A tryptophan, with a lysine and an arginine directly after it, marks one side of the site on our target, a substrate-binding periplasmic protein from Psychromonas. Every complex here is a computer model, and every binding outcome is a prediction drawn from it, with nothing measured.

The target reads: MKIILLLPLLLSLSCQAEKVNLVTGDFPPFVGGHLENGGLAAEIIQHIFTAMGHQPEIVFRPWKRGFSATMNGQFLGTFPYSKNSEREKILYFSNVMYELQEYFFTKQDFNLNYQSEKDLTGLRICKPIGYNLFGLKKLAEKNVIKLARPKSMGHCFKMLESDRVELVMTNEIAGWKFIEDLFENRNNFKMLEKSFVKIGHYFIIPKTNAEGEKIIKKFNEVLSSLASSGEIKAIQDKHIK

The starting design, a 67-residue minibinder, reads: MRRRLSDDDLEFLRRLFEQLLRMYGDDPDAVFDAMKELLAFDDGDDDDDTLDVAAEFLDRYRRRRRR

Backbone model:
């Protein structure tokens, strides 16, 4: 009698702690299999799904393969992704987890007072093929700037070092990471003080998942709680110095 | 094509292209633009050239329509 009563209770507890398969890529310090707790964004995701009563399992894959696998239903969701109108048609988005600003990187001796779009007139600006342009496309179409689109961000910074472009656009963390990996003296470069645009980063679930909207709603409730308690900032401060 | 995608990746891209064709009223240029936005890099390193494959799907579609 006592053993039978305990068995249903134990099974109920087991069912509450279901595995959740998630996928991400490599983008230090936000995500990466070699990073502490998988990186800043992976740690946020881990805390949220654990607080929702799940056992999150985060797999690291090349970005496009992870996205494809998520759209095919192999993963519940993926992260981090920026929002755009085409993505919003087929994906549920969480509330913003964090924001990154897109800055212009240049050589230390380049003299530019960047305060508005017109100050970029005639400049050669580098952003690789396949990267989000975040408004640079409009400037190039209006002939305000000349856009250089090599195959990699590393190539953009090599072009900057060799004076083949005046500016490279990327976020603060990626930009300094590339400079430090490629060059001996980061002090030969600077980041302009004014950002070009601010970009939110999100957790996403395909709209083909019938539970996706409900999961995102609960995700957002927990995210809000962690933000209010200061845990999001604590995670950010641990990974970004 | 610079590198080989898995059969699952190719099938996903084919299905995505066809789904977008239905959404955009059989407008392959709009579909290609939509695929570029769906798959665009968000300032991380990427080891995958899926935009080259998406361009190949568009080119094959245009050749078939001209026949």
């Amino acid at each position: 009698m006592k053993i039978i009563l305990l068995l249903p209770l134990l099974l109920s507890l087991s069912c509450q702690a279901e595995k959740v398969n998630l996928v991400t890529g490599d983008f230090p310090p936000f995500v990466g299999g070699h990073l502490e707790n998988g990186g800043l964004a992976a740690e946020i995701i881990q805390h949220i799904f654990t607080a929702m009563g799940h056992q999150p399992e985060i797999v690291f894959r090349p970005w496009k393969r992870g996205f494809s696998a998520t759209m095919n239903g192999q993963f519940l969701g993926t992260f981090p992704y920026s929002k755009n109108s085409e993505r919003e048609k087929i994906l549920y988005f969480s509330n913003v987890m964090y924001e990154l600003q897109e800055y212009f990187f240049t050589k230390q001796d380049f003299n530019l007072n960047y305060q508005s779009e017109k100050d970029l007139t005639g400049l050669r600006i580098c952003k690789p093929i396949g990267y989000n342009l975040f408004g640079l496309k409009k400037l190039a179409e209006k002939n305000v700037i000349k856009l250089a689109r090599p195959k990699s961000m590393g190539h953009c910074f090599k072009m900057l070092e060799s004076d083949r472009v005046e500016l490279v656009m990327t976020n603060e963390i990626a930009g300094w990471k590339f400079i430090e990996d490629l060059f001996e003296n980061r002090n030969n470069f600077k980041m302009l003080e004014k950002s070009f645009v601010k970009i939110g980063h999100y957790f996403i679930i395909p709209k083909t998942n019938a539970e996706g909207e409900k999961i995102i709603k609960k995700f957002n409730e927990v995210l809000s709680s962690l933000a209010s308690s200061g845990e999001i900032k604590a995670i950010q401060d641990k990974h970004i110095k | 094509m610079r590198r080989r995608l898995s059969d699952d990746d190719l099938e996903f891209l084919r299905r995505l292209f066809e789904q977008l064709l239905r959404m955009y009223g059989d407008d392959p240029d709009a579909v290609f633009d939509a695929m570029k936005e769906l798959l665009a890099f968000d300032d991380g390193d990427d080891d995958d050239d899926t935009l080259d494959v998406a361009a190949e799907f568009l080119d094959r579609y245009r050749r078939r329509r001209r026949r």

That tryptophan is the target's W63, in a helix that also carries K64, R65 and F67. The binder sets its first two helices along this face, and an aspartate-rich loop follows them. Each variant is compared with the running best, initially the starting design.

Is the L39->F variant going to bind the target worse? No, it is predicted to bind far better. At the end of the binder's second helix, L39 rests on the target's K64 and F67. Phenylalanine keeps both partners, though it loses a backbone hydrogen bond to K64, and the binder's L38 now reaches F67 too. A broad ring probably suits this surface of aromatic ring and lysine stem. This variant becomes the running best.

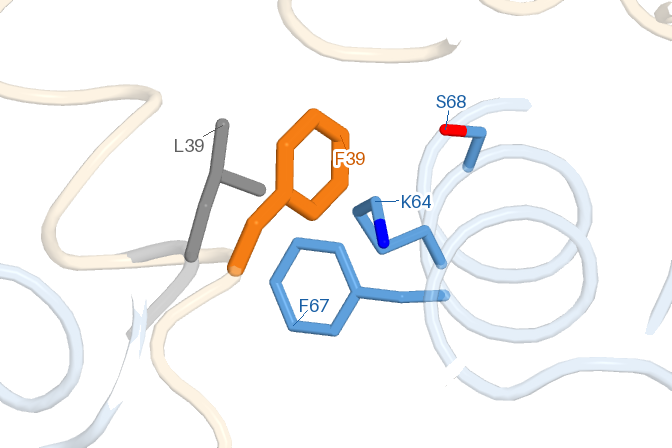
L39->F beside the target's K64, F67 and S68, with the old side chain gray, the new one orange and target residues blue. Only one of the repeated predictions is pictured each time, with dashes for its possible hydrogen bonds; some don't hold up in repeat predictions, and the text doesn't count them.

Is binding preserved, improved or reduced following E37->Y/D43->V? Sharply reduced, in the prediction. In the second helix, tyrosine keeps E37's contacts with the target's N84 and E86 and adds G130. In the loop, valine trades D43's hydrogen bonds to the target's N171 and H201 for contact with W63. The binder's F41 also loses its backbone bond to G130. Either mutation could be responsible.

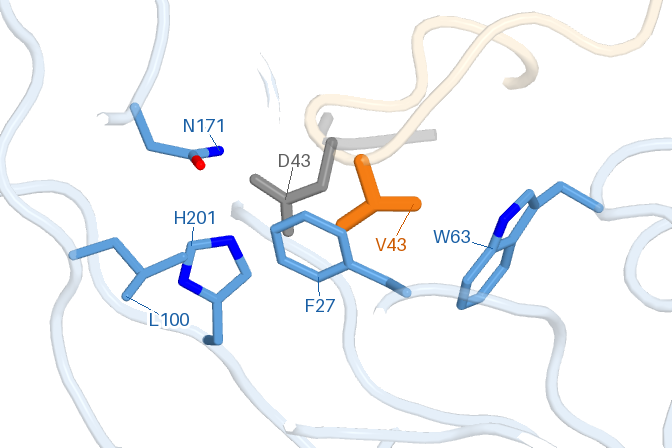
D43->V with the target's F27, W63, N171 and H201.

Would you call D45->Q a gain or a loss? Seemingly a loss of predicted binding. D45, in the binder's loop, lies against the target's Y131 and hydrogen-bonds to it. The longer glutamine goes instead to W63 and the backbone of P80, and the binder shifts. Its new partners apparently do not make up for the disturbance.

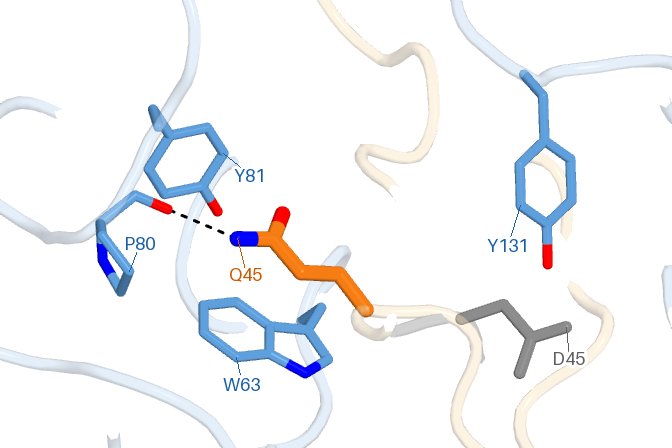
D45->Q among the target's W63, P80, Y81 and Y131.

Should G44->P be avoided? Yes, modelled binding drops steeply. The loop glycine only grazes the target's F27 and W63, whereas proline presses on Y131 and the binder moves. Glycine allows backbone angles that proline forbids, and the loop may need that freedom.

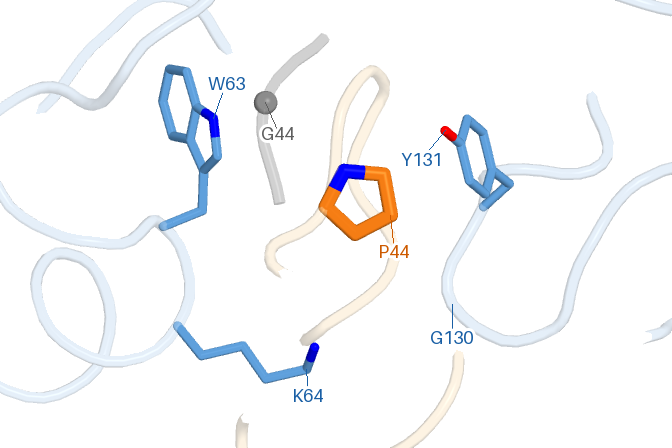
G44->P near the target's W63, K64, G130 and Y131, with the old binder laid onto the new pose.

Does D45->L make the binder bind better? No, it is expected to bind far worse. Leucine leaves the target's Y131 for F27 and W63, and the binder's first helix loses contact with A69. A greasy side chain among aromatics sounds attractive, but like glutamine it may draw the loop out of place.

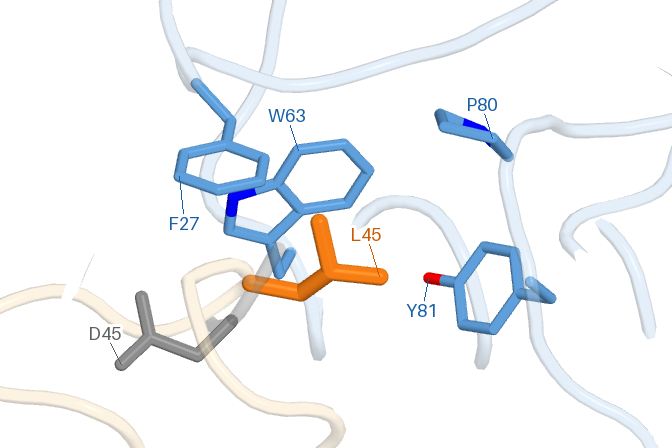
D45->L with the target's F27, W63, P80 and Y81, the old binder overlaid on the new pose.

Will the A40->L variant bind worse? Yes, worse, according to the model. At the start of the loop, both residues make a backbone hydrogen bond to the target's R87 and touch N132. What changes is the neighbor: the binder's F41 leaves G130 and Y131 for W63 and Y81. The extra bulk seems to disturb how the loop sits.

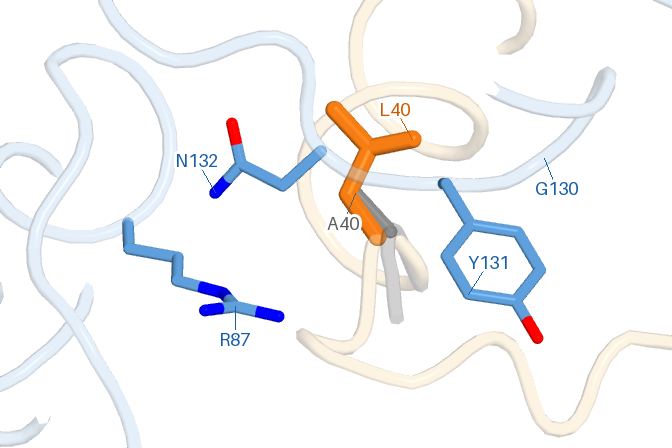
A40->L beside the target's R87, G130, Y131 and N132.

Does L13->M preserve, improve or reduce binding? It reduces predicted binding. Leucine and methionine alike, in the first helix, merely brush the target's S68. Farther off, the binder's F41 stops resting on G130, but the contacts offer no clear explanation.

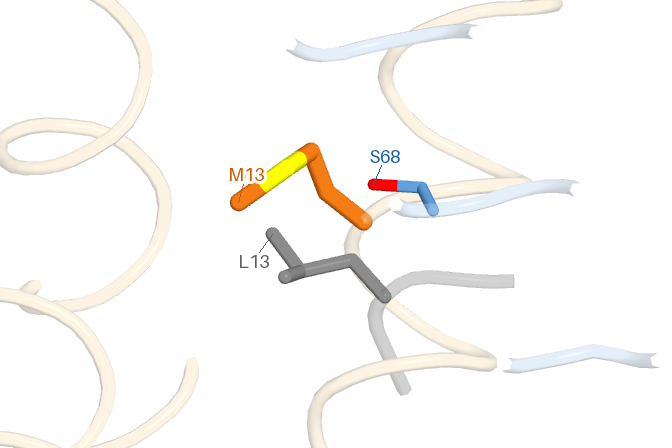
L13->M near the target's S68.

Is L5->E/L38->W a gain or a loss, in your view? A heavy loss, as computed, and the model cannot place the binder reliably. Near the binder's N-terminus, L5 lies on the target's R65, while L38 in the second helix nestles among F67, E86, R87 and I90. Tryptophan may be too big there, although the two mutations cannot be judged separately.

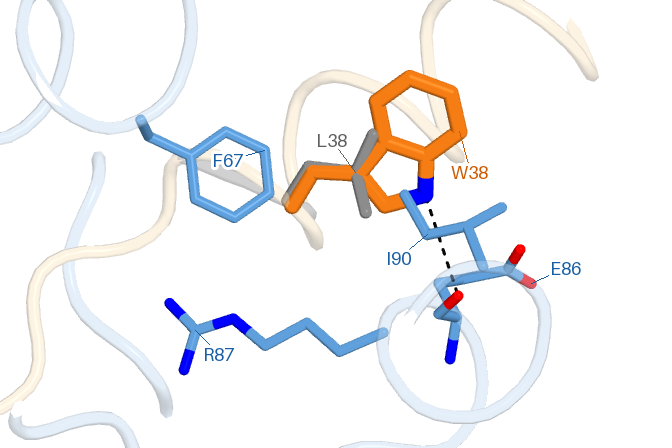
L38->W with the target's F67, E86, R87 and I90.

Should we steer clear of F41->L/D46->G? Yes, predicted binding falls a long way. Both are loop positions. Leucine retains F41's backbone bonds to the target's G130 and N132 and most of its packing. Glycine gives up D46's packing on P62 and W63 and its hydrogen bonds to the backbone of W63 and K64, finding only a backbone bond to Y131. Aspartate suits the start of a helix, so its removal is a plausible cause, though untested alone.

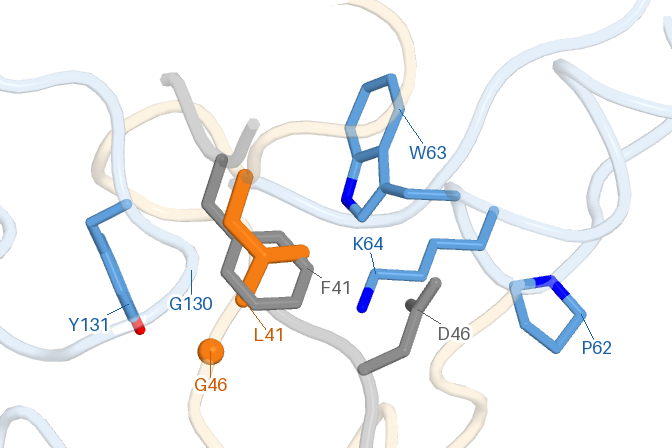
F41->L/D46->G among the target's P62, W63, K64, G130 and Y131.

Does F39->I/D45->N strengthen binding? No, the model makes it much weaker. Isoleucine makes a backbone bond to the target's K64 but loses the ring's packing on K64 and F67. Asparagine abandons Y131 for W63. Both changes resemble features of weaker designs we have seen, and we cannot divide the blame.

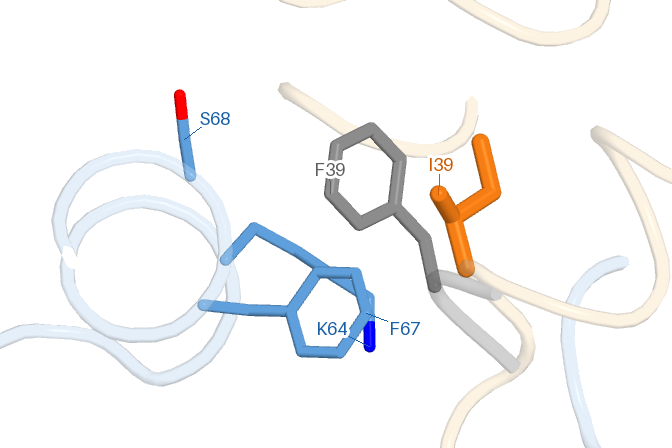
F39->I beside the target's K64, F67 and S68.

Is the D9->S variant going to bind worse? Yes, far worse in the prediction. From the first helix, D9 lies against the target's R65 and forms a salt bridge with it. Serine, short and uncharged, holds no steady contact, which suggests that the charge pair anchors this helix.

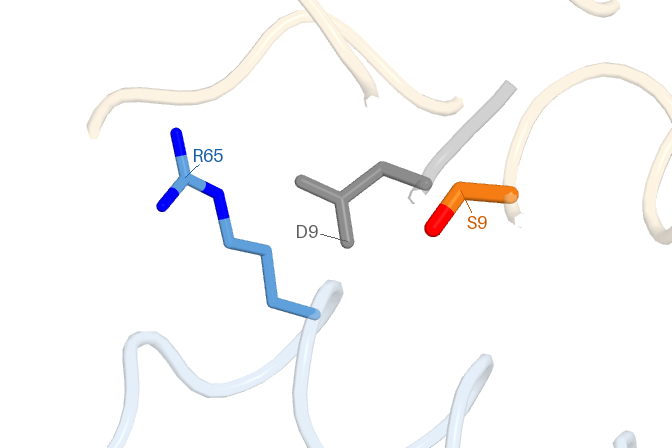
D9->S opposite the target's R65.

Is binding preserved, improved or reduced by A40->S? Greatly reduced, the model says. Serine keeps alanine's contacts with the target's R87 and N132, yet the binder's F41 again slips off G130 and Y131, and its D42 loses a bond to the backbone of S82. Serine is small, so bulk cannot be the whole story at this position. The loop seems sensitive to polarity too.

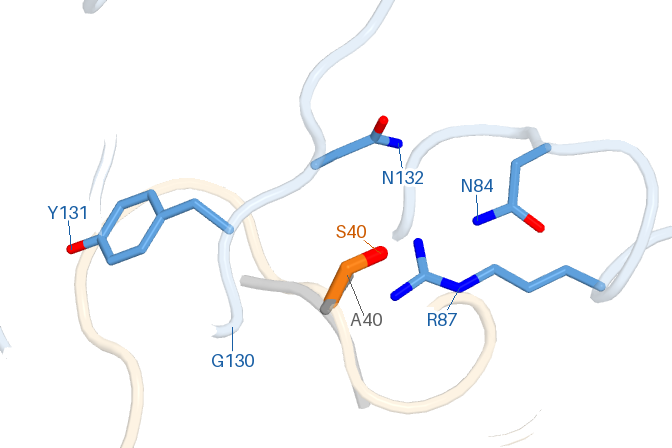
A40->S with the target's N84, R87, G130, Y131 and N132.

Gain or loss for D42->S? A large predicted loss, with no trustworthy placement of the binder. In the loop, D42 forms a salt bridge with the target's R87, hydrogen-bonds to S82 and N132, and touches F134. Serine probably has neither the charge nor the reach to sustain this network.

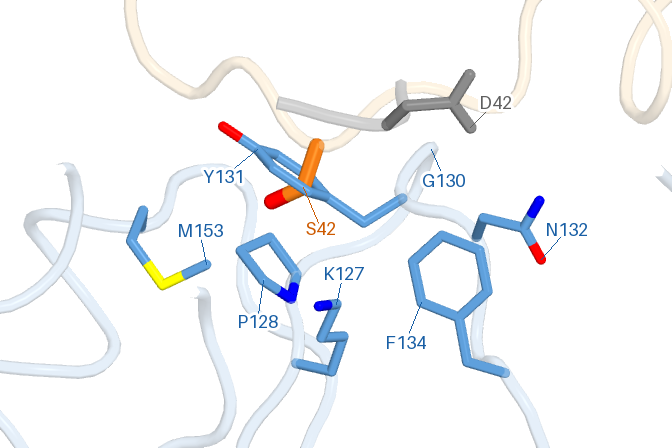
D42->S near the target's G130, Y131, N132 and F134, with the variant laid onto the earlier design's pose.

Should F41->A/D43->G be avoided? No, it boosts predicted binding greatly. Alanine loses the ring's packing on the target's K64 and G130, but still touches Y131 and keeps the backbone bonds to G130 and N132. Glycine surrenders D43's bonds to N171 and H201, and also removes a negative charge from beside the target's E102. Elsewhere, the binder's Y24 gains a hydrogen bond to K89 and its D49 a salt bridge to R65. Less crowding or less repulsion may let the loop settle, but the credit belongs to the pair. Both mutations join F39 in the running best.

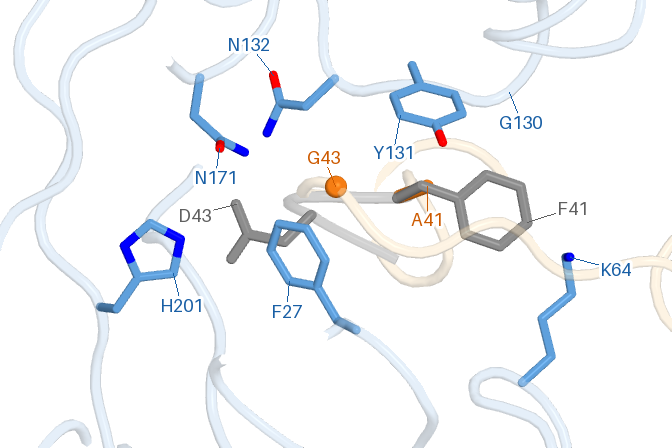
F41->A/D43->G among the target's F27, K64, G130, Y131, N132, N171 and H201.

Does Q19->L help the binder bind? No, modelled binding stays about the same. In the first helix, glutamine skims the target's M71 and T208, and leucine skims only M71. The position seems too peripheral to matter much, and the running best keeps Q19.

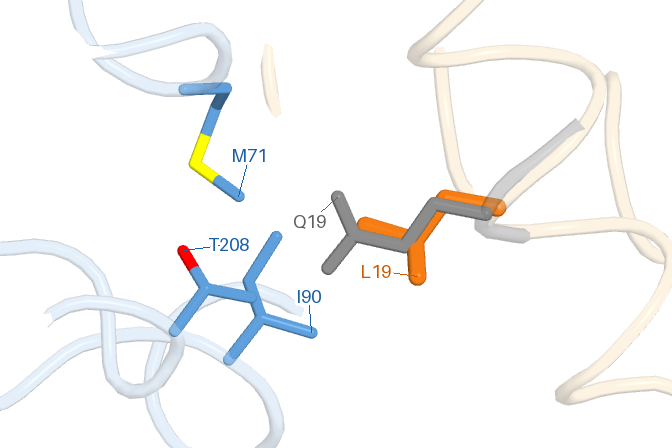
Q19->L near the target's M71, I90 and T208.

Will the D45->P variant bind worse? No, about equally, by prediction, so the running best stands. Proline loses the hydrogen bond to the target's Y131 and only grazes D26, W63 and Y131, while the binder's D46 loses its bonds to the backbone of W63 and K64. Those bonds are thus dispensable here. Unlike the earlier replacements, proline does not press on W63, which may explain its tolerance, though the loop around it has also changed since then.

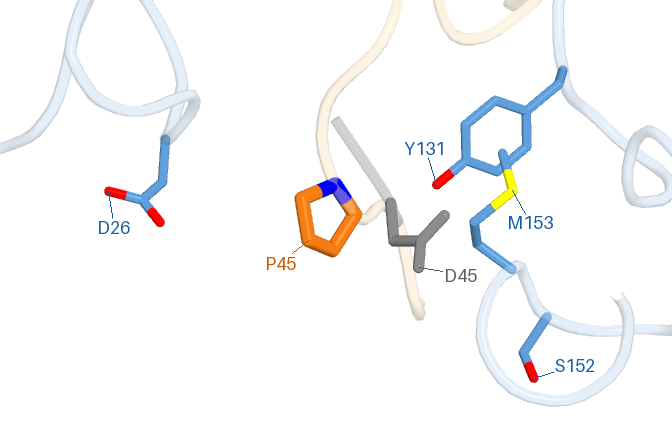
D45->P with the target's D26, Y131, S152 and M153.

Is binding preserved, improved or reduced following R3->D? Preserved, as computed. Near the binder's N-terminus, arginine hardly reaches the target's R65, and aspartate makes a backbone hydrogen bond to it. Reversing the charge brings no salt bridge, perhaps because this end is loosely held, and the mutation is not kept.

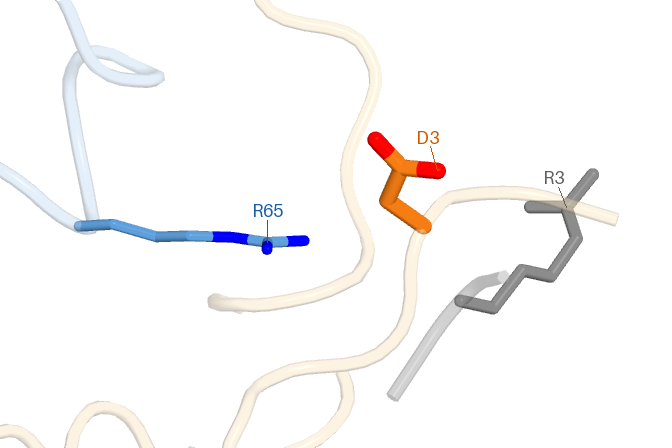
R3->D beside the target's R65.

The best design overall carries L39->F/F41->A/D43->G. It is predicted to bind far better than the start, and its interface is modelled with confidence.

Its sequence is: MRRRLSDDDLEFLRRLFEQLLRMYGDDPDAVFDAMKELFAADGGDDDDDTLDVAAEFLDRYRRRRRR

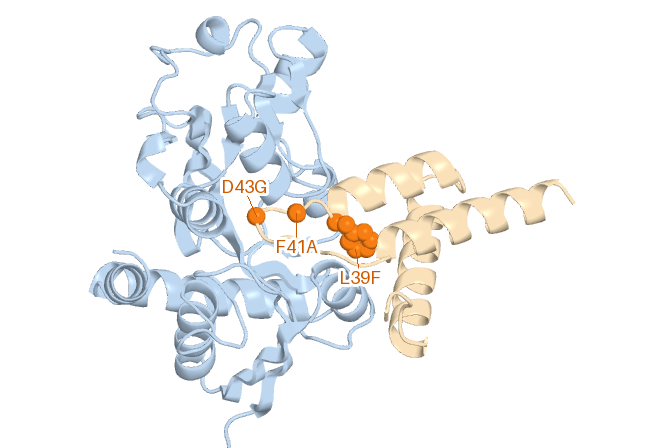
The whole final complex, with the target pale blue, the binder pale orange and the side chains that differ from the start as orange spheres.

So what does this target want from a binder? The predictions favor an aromatic ring at binder position 39, against the target's K64 and F67, with leucine retained at 38 beside R87 and I90. They favor aspartates at 9 and 42, paired with the target's R65 and R87. In the loop they favor small residues: alanine at 40, glycine at 44, and alanine at 41 together with glycine at 43, keeping the backbone bonded to the target's G130 and N132. Aspartate or proline serves at 45, and D46 is prudent to keep, while binder positions 3 and 19 appear forgiving.

They disfavor serine at 9 or 42, leucine or serine at 40, proline at 44, methionine at 13, and side chains at 45 that settle onto the target's W63.